Biochemist: The target is a bacterial glutaredoxin domain-containing protein.

Target sequence: MRGGRYVFLNISRPLYSGKAKVEQTTPVIKAYLNPYCPWSPGVRTALDRTGLPYEELDITSDRKAFAEMVAKSRQYASPCVEIDGVMLADVGGAEVEAWLRQRGLPC

Starting minibinder sequence: ENMEKRAERTEKEAYKGIRKVREGKMSKEEAIRLIKKDIKRTEKRIKKVEKKIENGKISEDERDRLITDLKILKGLKKILEFMLEFVEEQ

The predicted pose of the binder on its target:
């Protein structure tokens, strides 16, 4: 059963407004990936196209990273991408791009 | 069915089992049993792939595919082991 991906937003903070030019900072981005999952390359491509730095966390080798993903997303599926405290759960590259575009971030 | 699809199905079914425990629809012990069964199945598949790689009668293309399959299976096993630890700690 593949392709049942959907976005769970785990919002712990308000989203940025997009109009506060002086107050805009570089977002903190974490990608929780299984490096052998077929959706991981698409997520990397989407994030690479932003030109923004991101931390890639391997959930198959880092128990702490796996636990963080589960706690923040409230589910167990990867990939997950956290952008400035907003958790995009169980997403591929297309979903990450759509979210970035909706928020006016580079993609 | 390729190895990526099998691994994803196994992982997804383990997720569902853990959710059922949280919802009171499955016992913790049954979820542990199912995850352990999946780990054992994954270990058997790893050994089978390792034997094929060591056989020496395979093409370079088949060898590359089997190496990829092995990485997929080892990643699946690790994820299942993390899930097992989570359930056991509940």
């Amino acid at each position: 059963m593949r392709g049942g991906r959907y976005v769970f937003l785990n919002i712990s903070r308000p989203l940025y407004s997009g109009k506060a030019k002086v107050e805009q900072t570089t977002p903190v981005i974490k990608a929780y990936l299984n490096p052998y999952c077929p959706w991981s390359p698409g997520v990397r491509t989407a994030l690479d196209r932003t030109g923004l730095p991101y931390e890639e966390l391997d959930i198959t080798s880092d128990r702490k990273a796996f636990a963080e993903m589960v706690a923040k997303s409230r589910q167990y599926a990867s990939p997950c991408v956290e952008i400035d405290g907003v958790m995009l759960a169980d997403v591929g590259g297309a979903e990450v791009e759509a979210w970035l575009r909706q928020r006016g971030l580079p993609c | 069915e390729n190895m990526e699809k099998r691994a994803e199905r196994t992982e997804k079914e383990a997720y569902k089992g853990i959710r059922k425990v949280r919802e009171g629809k499955m016992s913790k012990e049954e979820a542990i049993r199912l995850i352990k069964k999946d780990i054992k199945r994954t270990e058997k598949r790893i050994k089978k792939v390792e034997k094929k790689i060591e056989n020496g009668k395979i093409s370079e293309d088949e060898r590359d595919r089997l190496i990829t399959d092995l990485k997929i299976l080892k990643g699946l096993k690790k994820i299942l082991e993390f899930m097992l630890e989570f359930v056991e700690e509940q």

Structural biologist: The structures and effects we discuss are all computed predictions, plausible but not verified by measurement.

Biochemist: What does I72T/E85D, in the binder's third helix, do?

Structural biologist: Predicted affinity stays about the same. Neither the starting design nor this mutant can be placed reliably on the target, so there are no contacts to compare. The starting design remains the template, the best design so far, on which each new mutant is built.

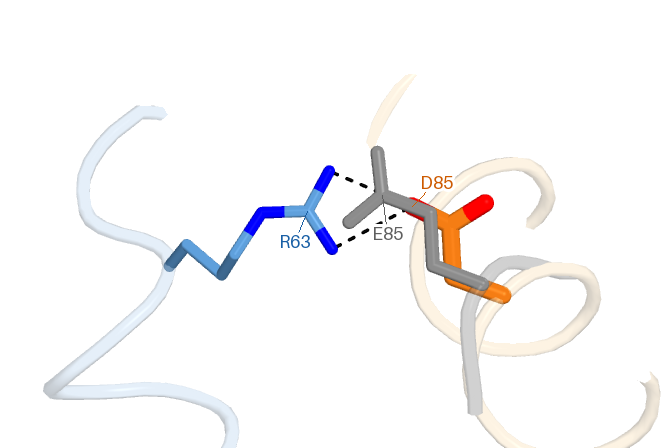
The E85D swap near target Arg63, with the old side chain in gray, the new one in orange and the target in blue. Here and below, any dashes link polar atoms that lie close in one sampled model; a bond that most other predictions lack is treated as absent in the text.

Biochemist: What about K71I/M83F, in the same helix?

Structural biologist: That mutant is predicted to bind more weakly. It trades a charge for a branched hydrocarbon and a flexible chain for a ring, but without a dependable binding position I can't say which matters. Neither swap is kept.

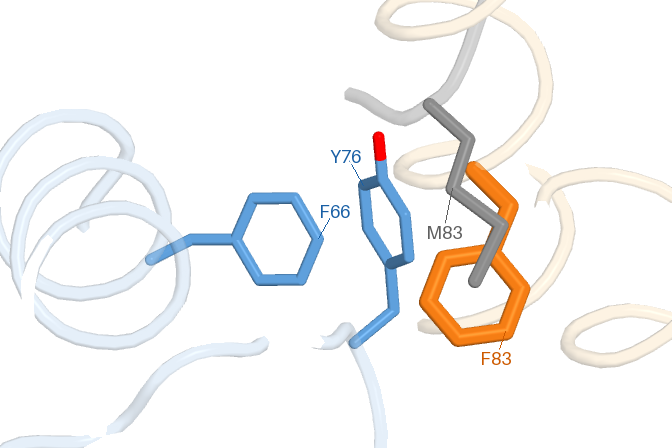
The M83F swap with target Phe66 and Tyr76.

Biochemist: And K5D/F82L, spanning the first and third helices?

Structural biologist: Predicted affinity falls, so the template stands. The charge at binder position 5 reverses and position 82 loses its ring, but the docking is too uncertain to supply an explanation.

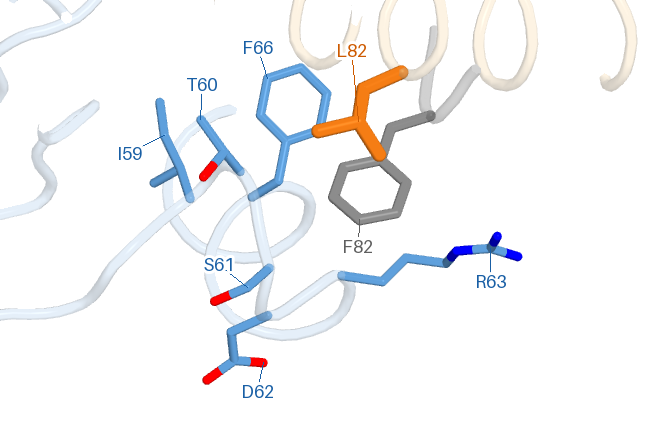
The F82L swap with target Ile59 through Arg63 and Phe66.

Biochemist: How does K12R/K71L fare?

Structural biologist: It is expected to be a weaker binder and is set aside. The first-helix swap preserves a positive charge, while the third-helix swap removes one. Again there is no trustworthy interface to interpret.

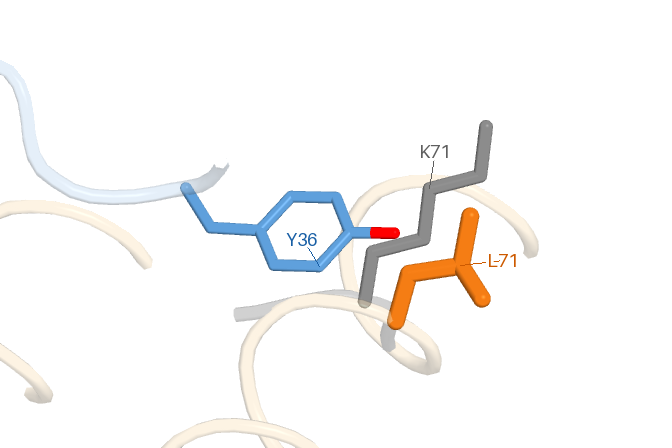
The K71L swap with target Tyr36.

Biochemist: What happens with F82G/E85Y?

Structural biologist: The pair is predicted to impair binding, and the template is unchanged. Glycine removes a side chain and tends to destabilize helices, which might contribute, but no reliable contacts separate its effect from the tyrosine's.

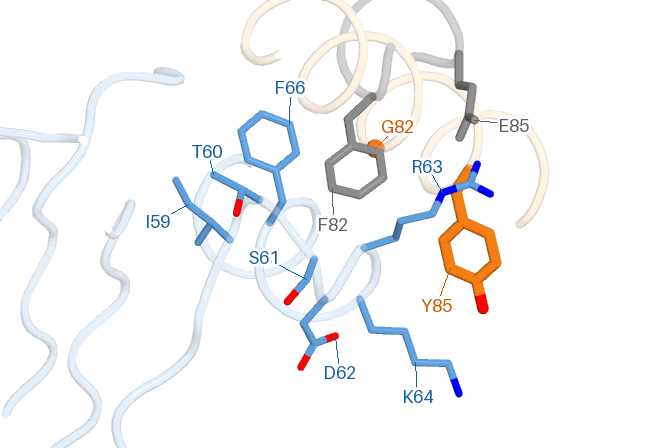
The F82G/E85Y swaps with target Ile59 through Lys64 and Phe66.

Biochemist: And F82M alone?

Structural biologist: Predicted affinity rises sharply. The binder now takes up a well-defined position, with its Met82 resting against target Ser61, Arg63 and Phe66. Methionine is hydrophobic, unbranched and flexible, so I infer that it fits this partly polar, partly aromatic surface in a way the rigid phenylalanine cannot. This mutant becomes the template.

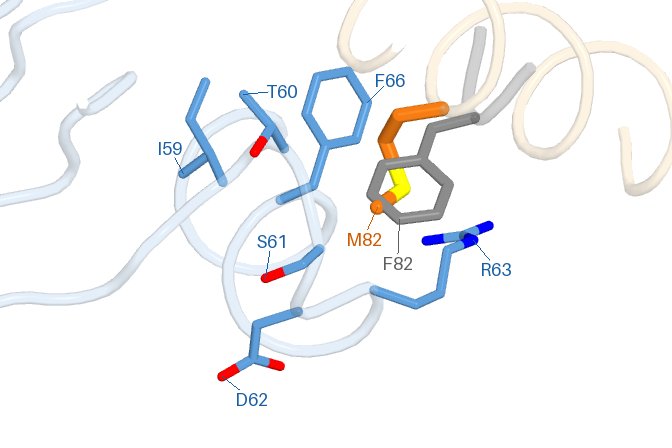
The F82M swap with target Ile59 through Arg63 and Phe66.

Biochemist: What does G75F/F86E do to the third helix?

Structural biologist: This mutant is predicted to bind far more weakly and is dropped. In the template, binder Gly75 grazes target Asn34, Tyr36 and Thr60, while binder Phe86 nestles against target Phe66, Ala67, Val70 and Tyr76. After the swaps, the docking becomes uncertain. A ring may not fit where glycine sits, and a carboxylate is a poor match for a hydrophobic patch, so either could be responsible.

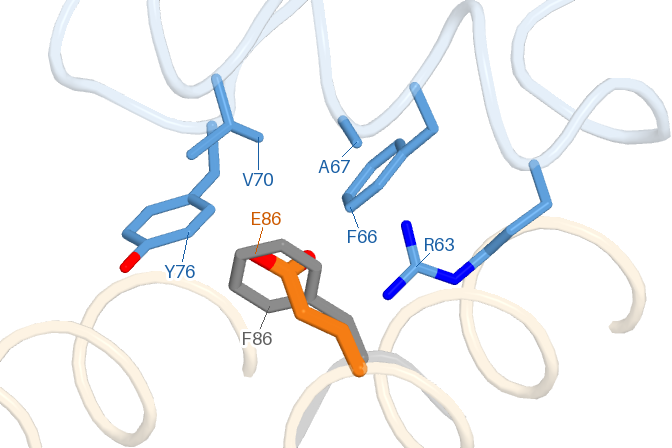
The F86E swap, overlaid on the template's pose, with target Arg63, Phe66, Ala67, Val70 and Tyr76.

Biochemist: How about K71M?

Structural biologist: Predicted affinity falls, so binder Lys71 stays. The lysine lies against target Tyr36, a loop residue that methionine only brushes. Binder Lys78 also loses its hydrogen bond to that tyrosine, although binder Met82 gains contact with target Thr60. Lysine may suit this spot because its hydrocarbon stem can meet the ring while its charged tip stays in water.

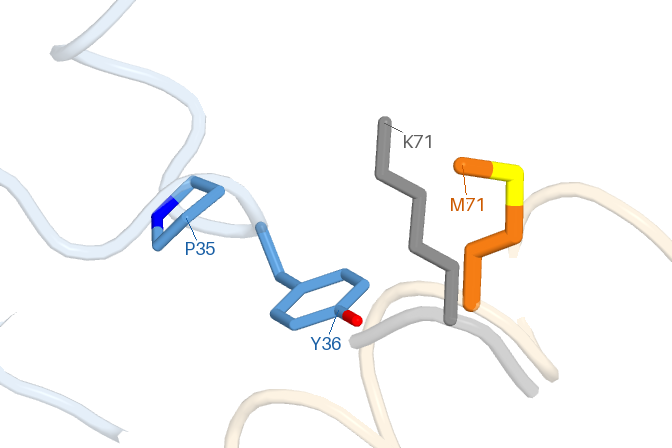
The K71M swap with target Pro35 and Tyr36.

Biochemist: In the first helix, what comes of E8Y/Y15W?

Structural biologist: It is expected to be a weaker binder, and neither swap carries forward. Binder position 8 exchanges a glancing contact with target Trp39 for one with target Arg2. Binder Tyr15 sits against target Tyr76 and Ala77, whereas tryptophan meets Phe66 and Tyr76. Binder Met82 also picks up target Thr60. The extra bulk may seat the helix less well, though I can't assign that to one swap.

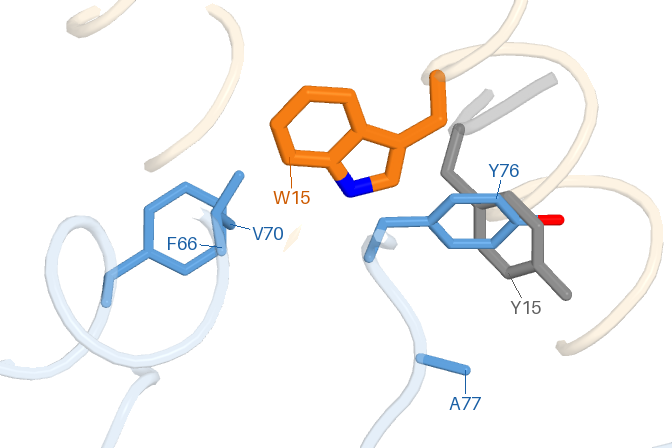
The Y15W swap with target Phe66, Val70, Tyr76 and Ala77.

Biochemist: And Y15M/F86V?

Structural biologist: Predicted affinity falls steeply, and the template stands. The mutant no longer has a clear placement. Both swaps remove rings that contact target Tyr76, and valine is probably too short to cover the hydrophobic patch under binder Phe86. Both mutants that replace Phe86 fare badly, though each carries another swap.

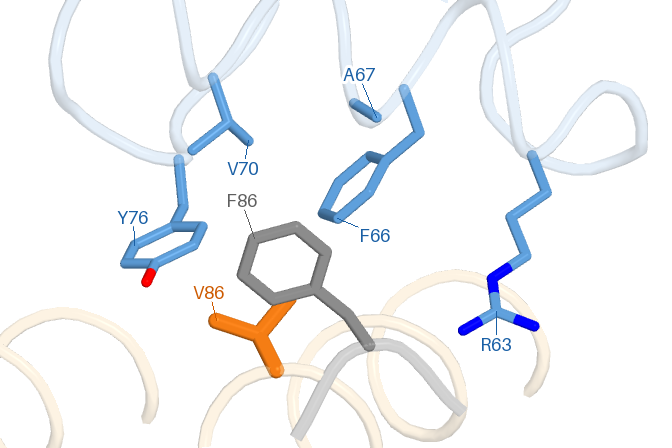
The F86V swap with target Arg63, Phe66, Ala67, Val70 and Tyr76.

Biochemist: What about Y15V/K78T?

Structural biologist: Predicted affinity is essentially unchanged, so the template is too. Binder Val15 still reaches target Tyr76 and Ala77, suggesting that the ring is dispensable. In the third helix, binder Thr78 keeps the contact with target Thr60 but loses lysine's packing and hydrogen bond with target Tyr36. Binder Arg22 shifts its hydrogen bond from target Tyr76 to the Arg74 backbone. Binder Glu8 gains a hydrogen bond to target Trp39, binder Met83 meets target Tyr76, and binder Met82 leaves target Ser61. The gains and losses may cancel.

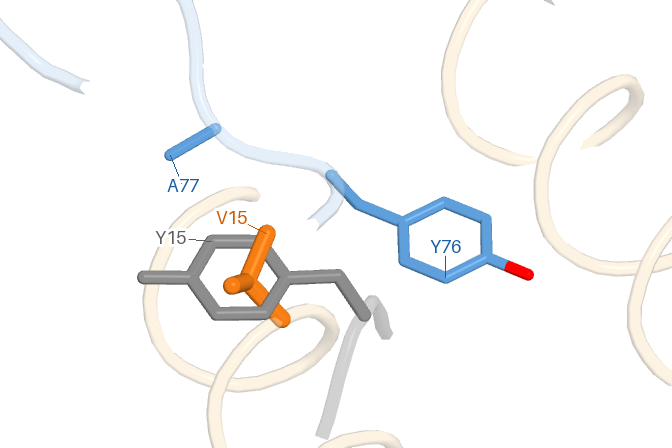
The Y15V swap with target Tyr76 and Ala77.

Biochemist: What does E4V do, near the start of the first helix?

Structural biologist: It makes no appreciable difference to predicted affinity and isn't adopted. Glutamate and valine both lean on target Pro38, so a more hydrophobic side chain seems to add little beside this loop.

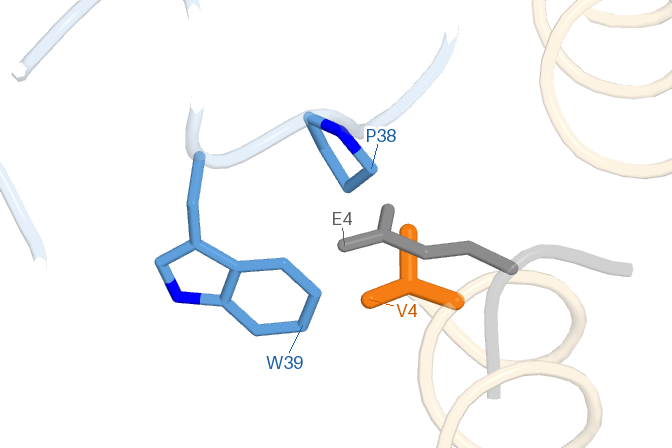
The E4V swap with target Pro38 and Trp39.

Biochemist: And M83W, back in the third helix?

Structural biologist: That swap is predicted to impair binding severely. Binder Met83 only skims target Phe66, yet with tryptophan the complex loses its defined arrangement. I suspect the large ring crowds the interface or the binder's own helices. A light contact need not mean spare room, and Met83 stays.

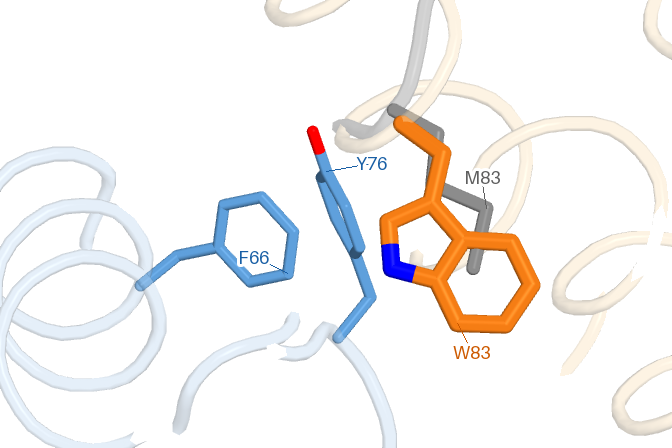
The M83W swap with target Phe66 and Tyr76.

Biochemist: How does R19E/I72T compare?

Structural biologist: It is predicted to bind more tightly and becomes the template. In the first helix, binder Arg19 hardly reaches target Tyr76, whereas Glu19 settles against it. Binder position 72 gives up its faint contact with target Tyr36. The closer packing points to R19E, and a negative charge may suit a target loop that includes Arg74, but the swaps aren't tested separately.

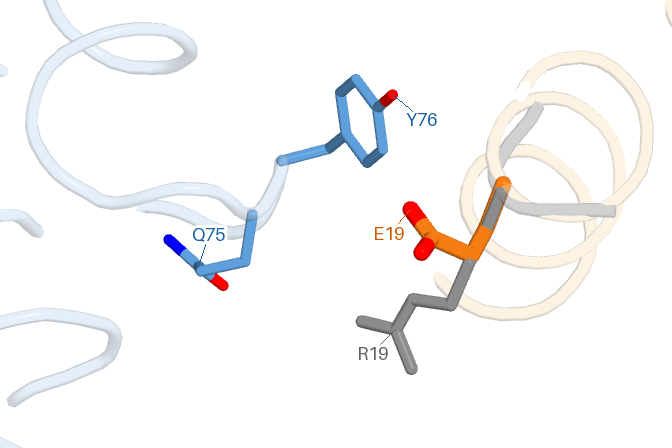
The R19E swap with target Gln75 and Tyr76.

Biochemist: What about I18L, next door?

Structural biologist: Predicted affinity rises, and Leu18 joins the template. Both isomers contact target Tyr76, but with leucine, binder Arg22 gains a hydrogen bond to the backbone of target Arg74. Leucine branches farther from the backbone and favors helices more than isoleucine does, which may help this segment sit against the loop.

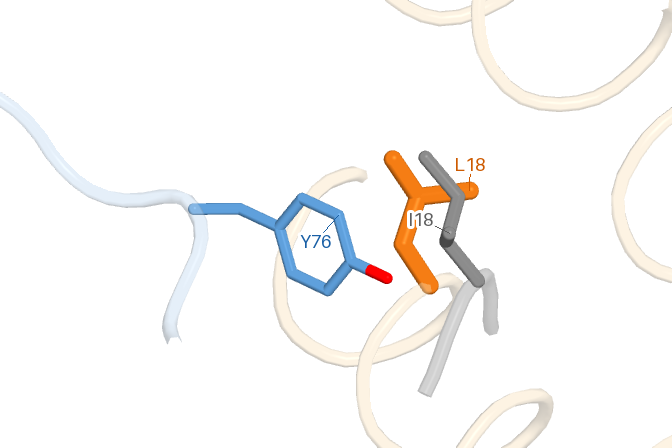
The I18L swap with target Tyr76.

Biochemist: And E4D/Y15S?

Structural biologist: This mutant is expected to be a stronger binder, so both swaps carry forward. Binder Asp4 keeps the contact with target Pro38. Binder Ser15 gives up tyrosine's contact with target Ala77, but still touches target Tyr76 and now hydrogen-bonds to its backbone. Binder Glu11 takes over at target Ala77 and bonds to the Ser78 backbone. Binder Glu8 trades its hydrogen bond to target Trp39 for packing, binder Lys78 loses its bond to target Tyr36, and binder Ile79 leaves target Thr60. A small polar residue at 15 may let the helix engage the loop's backbone, though Asp4 could contribute too.

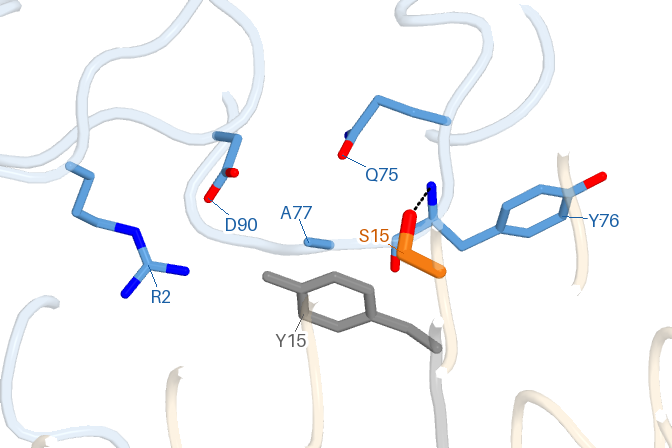
The Y15S swap with target Arg2, Gln75, Tyr76, Ala77 and Asp90.

Biochemist: What is the effect of K5I/E89D?

Structural biologist: Predicted affinity holds about level, and the template stays. Neither residue at binder position 5 makes a lasting contact. Near the end of the third helix, the shorter Asp89 loses glutamate's salt bridge to target Arg63, and binder Lys71 also slips off target Tyr36. Neither contact appears essential here.

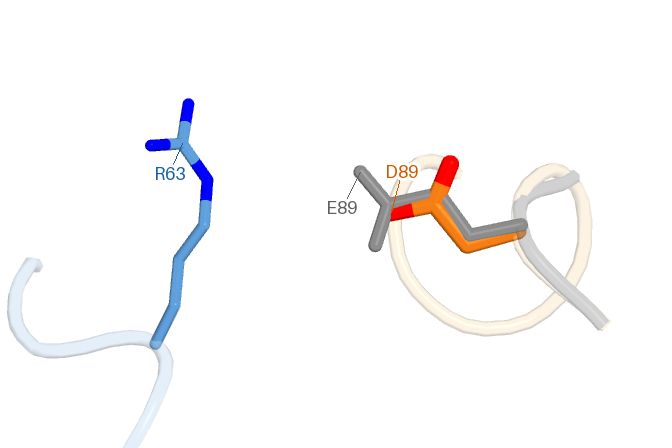
The E89D swap with target Arg63.

Biochemist: How about E8W/R22E, both in the first helix?

Structural biologist: The mutant is predicted to bind more weakly and isn't kept. Binder Glu8 touches target Arg2 and Trp39 and forms a salt bridge with the arginine. Tryptophan covers target Cys37, Pro38 and Trp39 but cannot pair with that charge. Binder Glu22 contacts and hydrogen-bonds to target Tyr76, replacing arginine's bond to the target's Arg74 backbone. Binder Glu11 loses its hold on target Ala77 and the Ser78 backbone, and binder Glu19 loses a salt bridge to target Arg5. The new packing apparently doesn't repay the lost polar interactions.

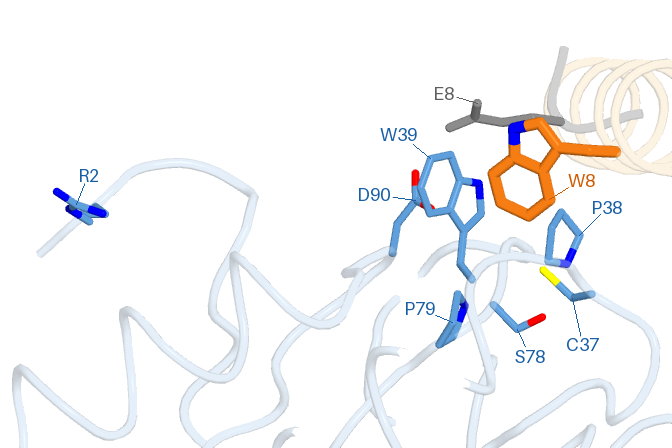
The E8W swap with target Arg2, Cys37, Pro38, Trp39, Ser78, Pro79 and Asp90.

Biochemist: And K5W/L18M?

Structural biologist: Predicted affinity falls, leaving the template as it is. Binder Trp5 reaches target Pro38 and Trp39, where lysine has no steady contact, and binder Met18 touches target Tyr76 as leucine does. Binder Glu8 gains a hydrogen bond to target Trp39. However, binder Glu11, Lys71 and Met82 lose contact with target Ala77, Tyr36 and Thr60, respectively. One or both swaps may shift the binder, gaining contact at one edge at a cost elsewhere.

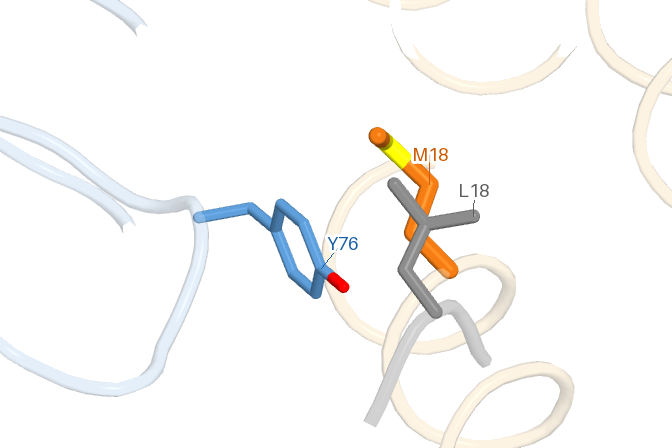
The L18M swap with target Tyr76.

Biochemist: Which design is best overall?

Structural biologist: The template carrying E4D/Y15S/I18L/R19E/I72T/F82M, which is predicted to bind far more tightly than the start and has a confidently modelled interface.

Final sequence: ENMDKRAERTEKEASKGLEKVREGKMSKEEAIRLIKKDIKRTEKRIKKVEKKIENGKISEDERDRLITDLKTLKGLKKILEMMLEFVEEQ

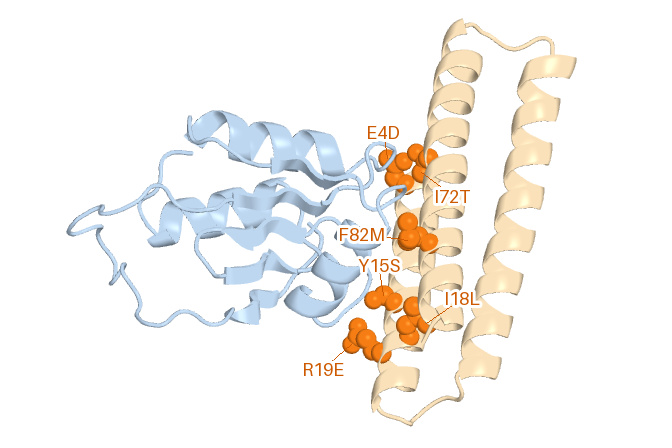
The whole final complex, with the target in pale blue, the binder in pale orange and side chains that differ from the start as orange spheres.

Biochemist: So what does this target want from a binder?

Structural biologist: The predictions favor closely fitted hydrophobic side chains on the binder's third helix. Methionine at 82, against target Thr60, Ser61, Arg63 and Phe66, has the clearest support. Binder Phe86 covers target Phe66, Ala67, Val70 and Tyr76, with binder Ile79 and Met83 alongside. Around them, binder Lys71 and Lys78 rest on target Tyr36, the backbone of binder Gly75 hydrogen-bonds to target Asn34, and binder Glu85 and the seemingly optional Glu89 pair with target Arg63.

On the first helix, they favor leucine at 18 against target Tyr76, surrounded by polar residues. Binder Glu11, Ser15 and Arg22 hydrogen-bond to the backbone of the target loop from Arg74 to Ser78. Binder Glu8, Lys12 and Glu19 form salt bridges with target Arg2, Asp90 and Arg5, respectively.

They disfavor tryptophan at binder position 83 and methionine at 71. With less certainty, because those swaps come in pairs, they also argue against replacing Phe86 or adding large rings at 5, 8, 15 or 75. Side chains that fit the hydrophobic patch and leave the loop's backbone within reach are expected to do more for binding than added bulk.